Nanobody mutations against a DUF2188 domain-containing protein, and what each one does at the interface

The target is a DUF2188 domain-containing protein, possibly one domain of a longer chain.

Target sequence: MEHEETYHGHRIIVTTLQQAEGDWTSQAELLDSGRRIPVAGGSDNRYQSEEEARQAALSMAAGAIDRARISRGKP

Starting nanobody, numbered sequentially like the target: QVQLVESGGGLVQAGGSLRLSCAASGRTLSTYTVGWFRQAPGKEREFVAAIFLIDGKTYYADSVKGRFTISRDNAKNTVYLQMNSLKPEDTAVYYCAAQEPGRGTARKPELYDYWGQGTQVTVSS

Computed backbone of the complex, before any changes:
Amino acid sequence: MEHEETYHGHRIIVTTLQQAEGDWTSQAELLDSGRRIPVAGGSDNRYQSEEEARQAALSMAAGAIDRARISRGKP
Amino acid sequence: QVQLVESGGGLVQAGGSLRLSCAASGRTLSTYTVGWFRQAPGKEREFVAAIFLIDGKTYYADSVKGRFTISRDNAKNTVYLQMNSLKPEDTAVYYCAAQEPGRGTARKPELYDYWGQGTQVTVSS
């Protein structure tokens, strides 16, 4: 399943997938000028629910955005 | 580094209520997950509740669902656990903990990076 969120003006795509065992994985991508840029890490993590998997991926993407903003001197 | 300090524990009768606080300091936690765990003597720490600070979404162990509420006050950089309808089985040391993004599920204590000292909750029958 695909979800779009916005964080500090950045567009984030979160993809969730239910595994054969019934648990969930998730992955985040940043949308930059029409390109999907994968957020590294976390794709092997397993979650009990789709909602938790989605929130974890969103948090990872937001963390990556925050780190990039700090490197460029933006709040 | 992140420092977490719990407060609000104590002795309460079954059916009563108690509110725990977890004050955070050090760095900004806006993308972290904060969780509450508890440990009774001779048992492993167990998940109680978590809040994703990015958007305030919450998760609960089945055993506390409907009785406990995790919440936050961004102005005070504090997370709360409101515990209602307390049972003797809720007796434990309660810990707050913080998890950086990417560690995995909020339900496993071994995936948390920072821990408070714990606060004792004792529920008498």

Everything below, structures and verdicts alike, comes from computation; no affinity here has been measured.

Trial 1 puts isoleucine in place of Gly102, in the binder's CDR3, and predicted affinity decreases sharply. In the baseline, which is the starting nanobody for now, the backbone of Gly102 hydrogen-bonds to the target's Asn45. With isoleucine the model can't settle on a reliable placement, so the new contacts can't be read. A likely reason is that the backbone here needs the freedom of glycine, which a bulky side chain restricts. Gly102 stays.

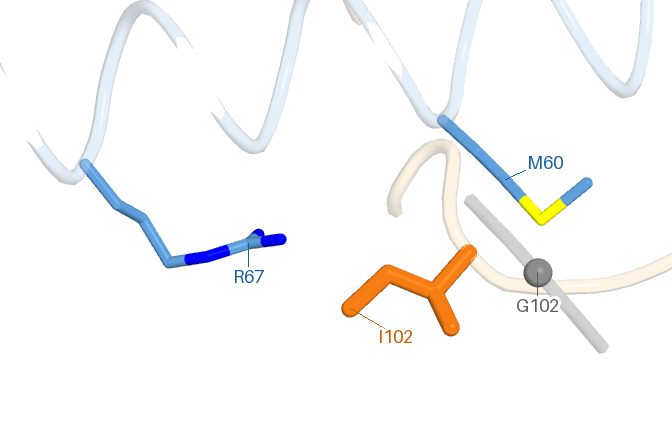
Close-up of isoleucine in place of Gly102, with the old side chain in gray, the new one in orange and the target's Met60 and Arg67 in blue. These views use one predicted model apiece and draw its polar contacts as dashes; the discussion ignores those that don't recur across predictions.

Trial 2 is arginine in place of Tyr59, in CDR2. Predicted affinity decreases sharply here too. The tyrosine side chain hydrogen-bonds to the backbone of the target's Glu51 and lies against Glu51 and Glu52. Arginine's positive charge might look attractive beside two acids, yet the predicted pose becomes unreliable. Perhaps the aromatic ring matters more at this spot than a matching charge. Tyr59 is kept.

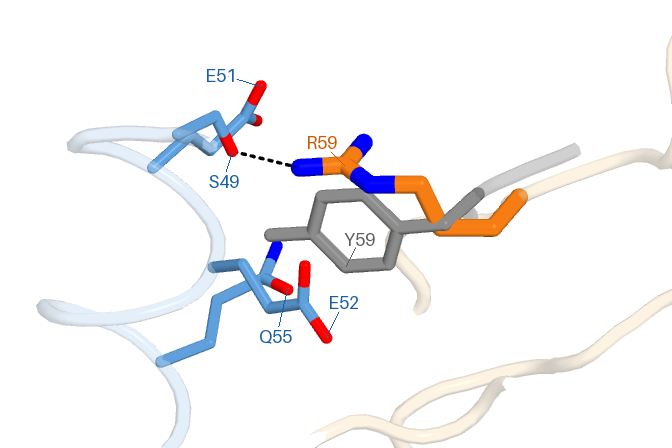
Close-up of arginine in place of Tyr59, with the target's Ser49, Glu51, Glu52 and Gln55.

Trial 3 places phenylalanine at CDR3 position 104, replacing a glycine. The result is a large drop in predicted affinity. Gly104 only grazes the target's Asn45 and Tyr47, so little direct contact is at stake. The phenylalanine version has no dependable pose, possibly because the loop has no room for a side chain at this point. The baseline is unchanged.

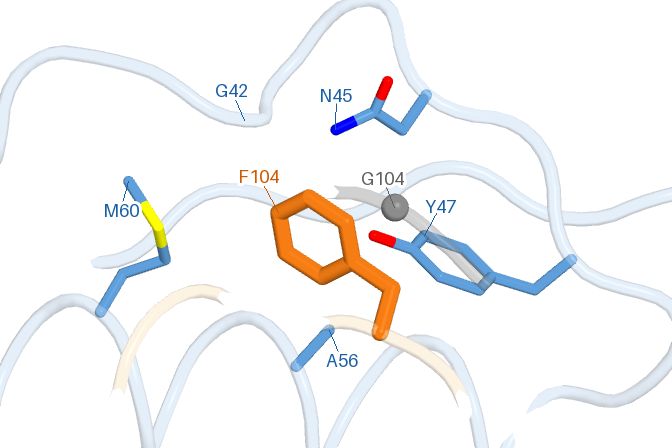
Close-up of phenylalanine in place of Gly104, with the target's Gly42, Asn45, Tyr47, Ala56 and Met60.

Trial 4, tyrosine in place of Ile54 in CDR2, leaves predicted affinity about where it was. Ile54 sits against the target's Tyr7, Leu58 and Ala62. Tyrosine keeps those neighbors, adds contacts with Glu5 and Ser59, and forms a hydrogen bond to Glu5. The extra contacts bring no predicted gain; one guess is that burying a polar hydroxyl costs about as much as it returns. Ile54 remains in the baseline.

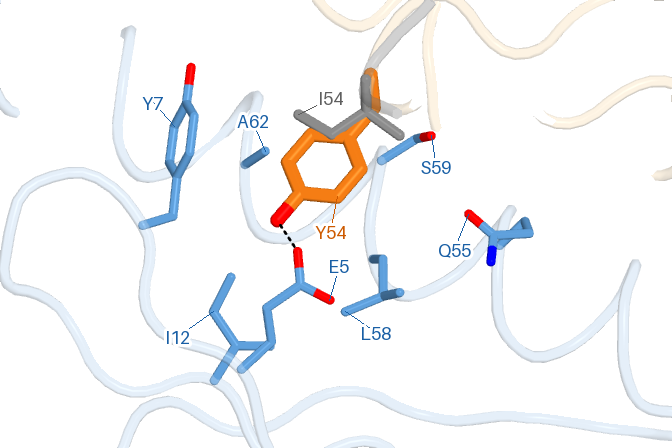
Close-up of tyrosine in place of Ile54, with the target's Glu5, Tyr7, Ile12, Gln55, Leu58, Ser59 and Ala62.

In trial 5, asparagine takes the place of Arg107 in CDR3, and predicted affinity decreases, though less drastically than in the first trials. Arg107 lies along the target's Gln48 and hydrogen-bonds to it. Asparagine can also hydrogen-bond, but it is shorter and uncharged, which may be why the model no longer finds a trustworthy pose. Arg107 is retained.

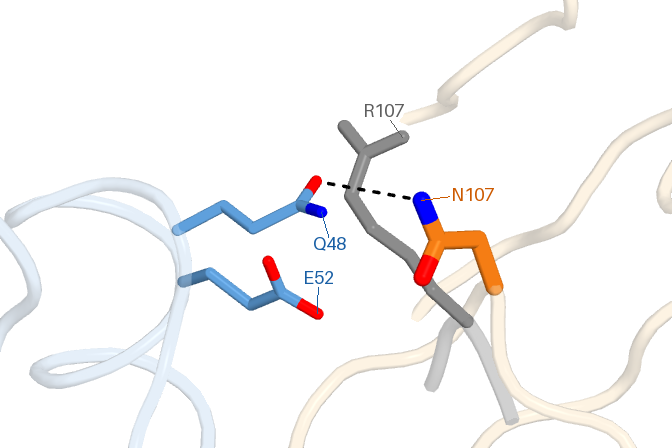
Close-up of asparagine in place of Arg107, with the target's Gln48 and Glu52.

Trial 6 returns to CDR2 with phenylalanine in place of Tyr59. Predicted affinity increases strongly, and the mutation joins the baseline. The hydrogen bond to the backbone of the target's Glu51 goes, as does the one between the binder's Arg107 and the target's Gln48. Phe59 still covers Glu51 and Glu52, and it now reaches Gln55 as well. This fits the idea that position 59 works mainly through its aromatic ring, with the hydroxyl dispensable.

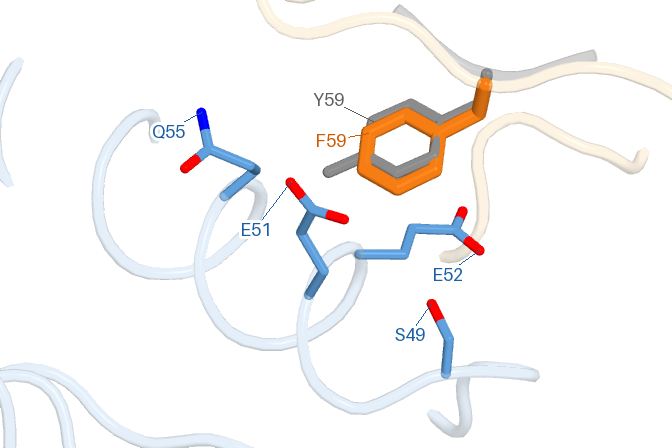
Close-up of phenylalanine in place of Tyr59, with the target's Ser49, Glu51, Glu52 and Gln55.

Trial 7 tests proline in place of Arg107, and predicted affinity decreases sharply. In the new baseline, Arg107 rests on the target's Gln48 and forms a salt bridge with Glu52. Proline can't supply that charge, and the predicted placement becomes uncertain. Losing the positive charge next to an acid is a reasonable explanation, so the arginine stays.

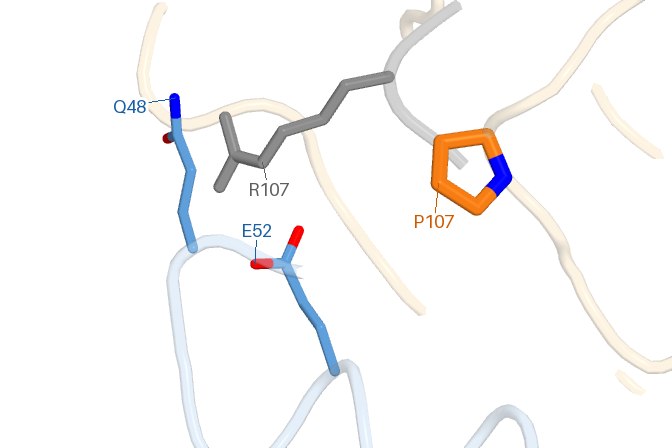
Close-up of proline in place of Arg107, with the target's Gln48 and Glu52.

Trial 8 swaps Val34, in CDR1, for methionine. Predicted affinity is essentially unchanged. Neither side chain makes a lasting contact with the target, and both are hydrophobic, so a flat result is unsurprising. The baseline keeps Val34.

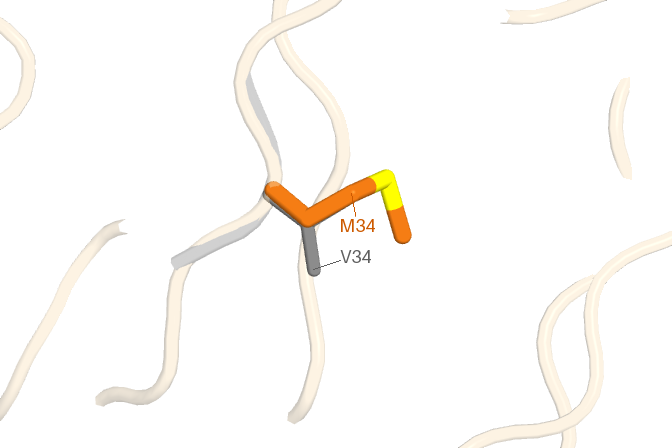
Close-up of methionine in place of Val34, where no target residue is close enough to be drawn.

Trial 9 is serine in place of Gly104, and it brings a sharp decrease in predicted affinity. The serine backbone gains a hydrogen bond to the target's Tyr47, but the whole pose shifts. The binder's Thr31 leaves Ala62 and Gly63 for Tyr7, while its Phe52 leaves Glu52 and touches Leu58 and Ser59. Since serine is small, bulk alone can't account for position 104; the flexibility special to glycine may matter too. Gly104 stays.

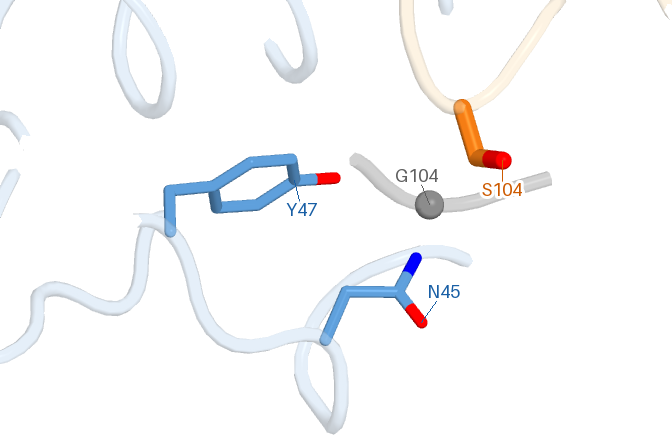
Close-up of serine in place of Gly104, with the target's Asn45 and Tyr47.

For trial 10, serine in place of Phe52 in CDR2, predicted affinity again falls a long way. Phe52 spreads over the target's Glu52, Gln55 and Ala56. Serine holds only Gln55, with a hydrogen bond. Elsewhere, Arg107 regains its hydrogen bond to Gln48, but Ile54 loses Tyr7, and the backbone hydrogen bonds from Gly102 to Asn45 and from Ala106 to Glu52 disappear. A small polar side chain probably can't replace the surface of the aromatic ring. Phe52 is kept.

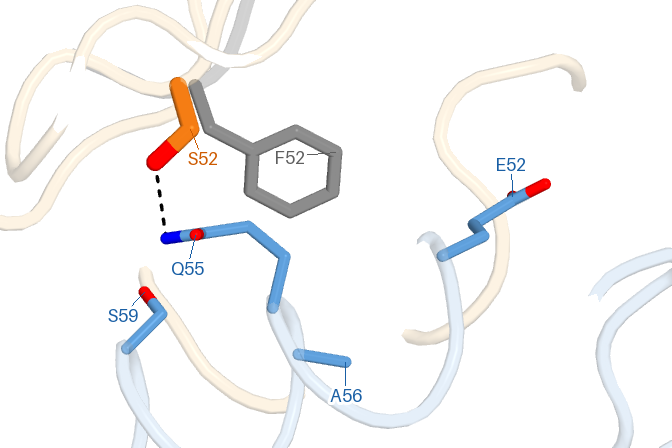
Close-up of serine in place of Phe52, with the target's Glu52, Gln55, Ala56 and Ser59.

Trial 11 puts proline in place of Gly102, and the predicted loss of affinity is large. The glycine's backbone hydrogen bond to the target's Asn45 is at risk, and the model gives no firm pose to show what replaces it. Proline is rigid where glycine is flexible, which agrees with the isoleucine result at this position. The baseline does not move.

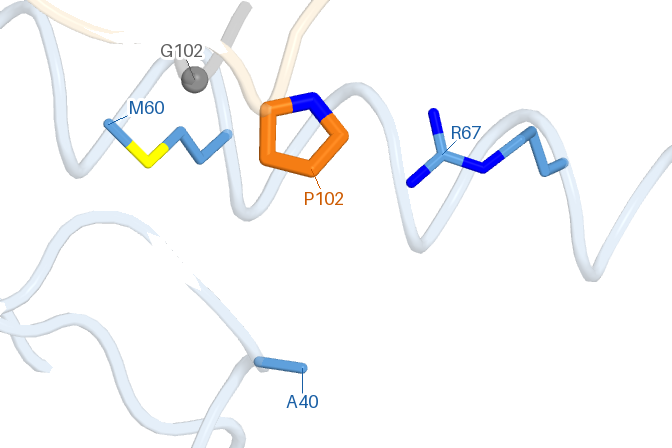
Close-up of proline in place of Gly102, with the target's Ala40, Met60 and Arg67.

Trial 12 trims Arg107 to alanine, and predicted affinity decreases. The salt bridge to the target's Glu52 and the contact with Gln48 are both lost, leaving alanine just brushing Glu52. As with asparagine and proline, the missing length and charge are the likely cause. Arg107 survives once more.

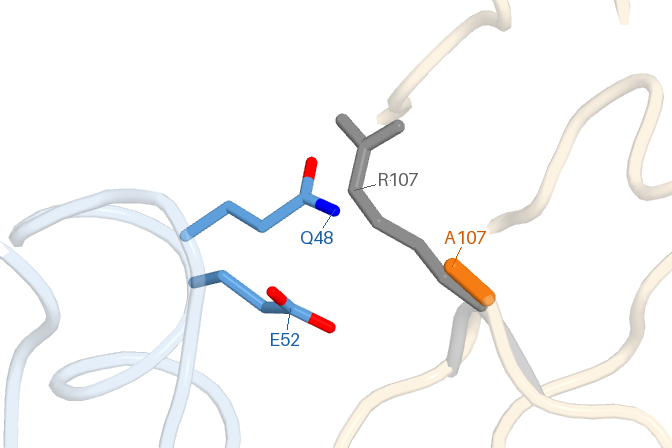
Close-up of alanine in place of Arg107, with the target's Gln48 and Glu52.

Trial 13 has valine in place of Ile54. Predicted affinity increases, and valine enters the baseline beside Phe59. On paper the contacts shrink: Val54 still meets the target's Tyr7 and Leu58 but not Ala62, and the neighboring Phe52 lets go of Ala56. The listed contacts therefore don't explain the gain. They show only that a smaller hydrophobic side chain is enough here.

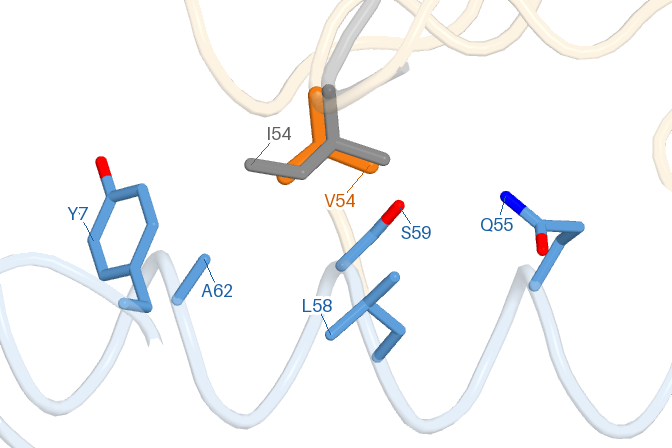
Close-up of valine in place of Ile54, with the target's Tyr7, Gln55, Leu58, Ser59 and Ala62.

Trial 14 changes the next residue along CDR2, with serine in place of Asp55. Predicted affinity increases, so this one is carried forward too. Both side chains hydrogen-bond to the target's Gln55, and with serine the binder's Val54 also touches Ser59. Serine drops a negative charge on a surface that includes the target's Glu51 and Glu52, so reduced repulsion may contribute.

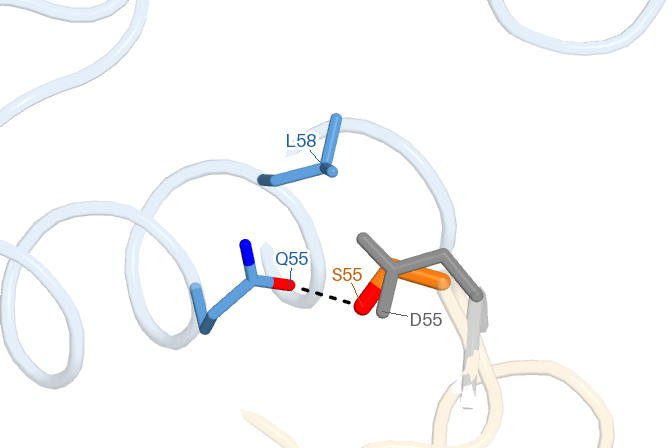
Close-up of serine in place of Asp55, with the target's Gln55 and Leu58.

Trial 15 is valine in place of Pro101 in CDR3, and predicted affinity decreases. Both residues lie against the target's Ser59 and Met60, so the contacts offer no explanation. Proline's rigidity may help hold the loop in shape, but that is only a guess. Pro101 remains.

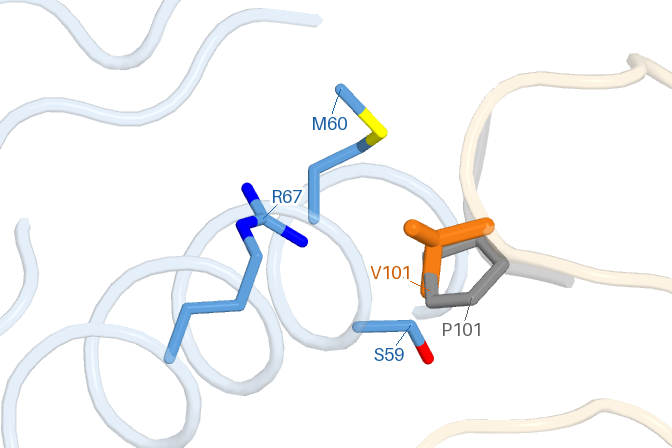
Close-up of valine in place of Pro101, with the target's Ser59, Met60 and Arg67.

In trial 16, leucine in place of Phe52, predicted affinity decreases sharply. Leucine is hydrophobic like phenylalanine, yet it keeps only the contact with the target's Gln55 and gives up Glu52 and Ala56. The binder's Phe59 also loses Gln55. Together with the serine result, this suggests that position 52 needs the broad, flat surface of an aromatic ring. Phe52 stays put.

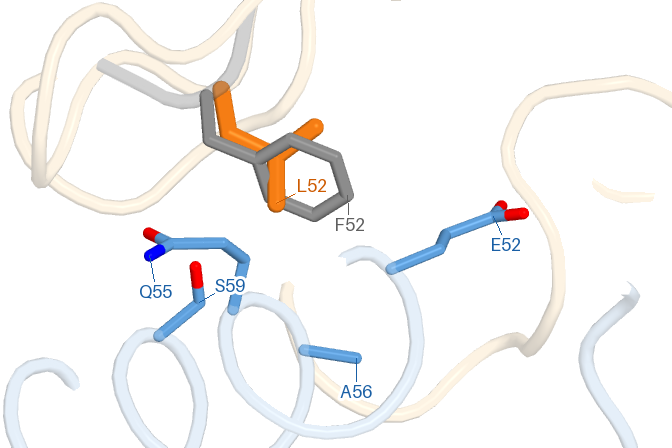
Close-up of leucine in place of Phe52, with the target's Glu52, Gln55, Ala56 and Ser59.

Trial 17, histidine in place of Ala106 in CDR3, leaves predicted affinity roughly level. The alanine's backbone hydrogen bond to the target's Glu52 gives way to side-chain contact with the same residue. The binder's Phe52 and Thr105 both lose their hold on Glu52. The new contact may simply offset those losses, and Ala106 is kept.

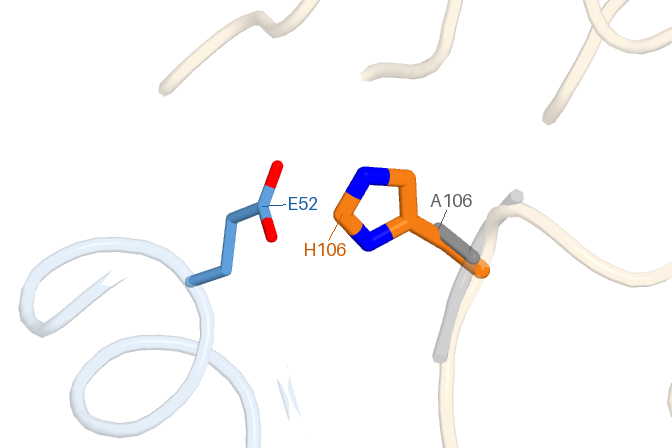
Close-up of histidine in place of Ala106, with the target's Glu52.

Trial 18 puts tyrosine in place of Gly104, and predicted affinity decreases sharply. Its backbone hydrogen-bonds to the target's Tyr47, but Gly102 loses its own hydrogen bond to Asn45, and Pro101 trades Met60 for Gly63. As with phenylalanine and serine, a side chain at 104 seems to disturb the loop more than any new contact repays. The baseline stands.

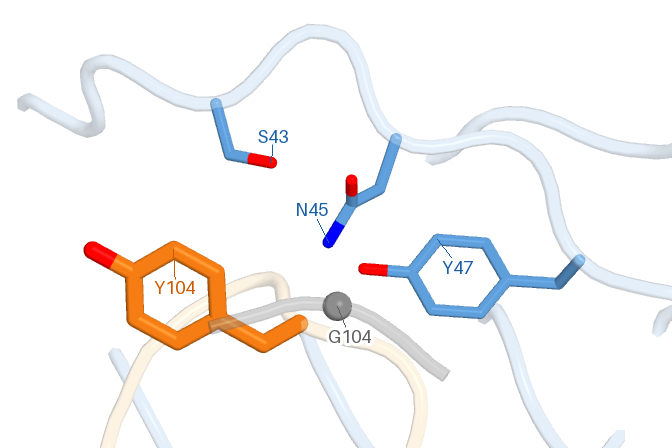
Close-up of tyrosine in place of Gly104, with the target's Ser43, Asn45 and Tyr47.

The best design overall is therefore the starting nanobody with Phe59, Val54 and Ser55, and its predicted affinity is far above the starting point.

Final nanobody: QVQLVESGGGLVQAGGSLRLSCAASGRTLSTYTVGWFRQAPGKEREFVAAIFLVSGKTFYADSVKGRFTISRDNAKNTVYLQMNSLKPEDTAVYYCAAQEPGRGTARKPELYDYWGQGTQVTVSS

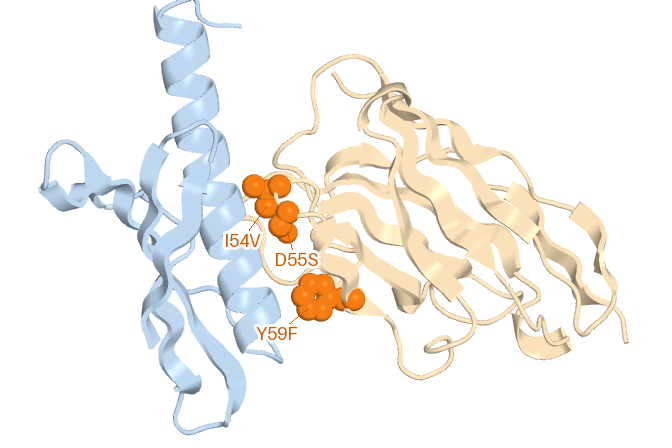
The whole final complex, with the target in pale blue, the binder in pale orange and the side chains that differ from the start as orange spheres.

As for what this target wants, the predictions favor aromatic rings at binder positions 52 and 59, spread over the target's Glu51, Glu52, Gln55 and Ala56. Phenylalanine does best at both among the residues tried, while serine or leucine at 52 and arginine at 59 are best avoided. Position 54 favors a modest hydrophobic side chain such as valine; tyrosine makes more contacts there without a predicted benefit, although it was tried before Phe59 was in place. At 55, a small, neutral serine that can still reach Gln55 is preferred to aspartate. In CDR3, the predictions favor glycine at 102 and 104, proline at 101, and a long, positively charged arginine at 107, near Gln48 and Glu52. Position 106 looks more forgiving, at least toward histidine. The broader lesson is that added contacts or hydrogen bonds don't guarantee a better prediction: keeping the CDR3 loop intact and the aromatic surface in place appears to count for more.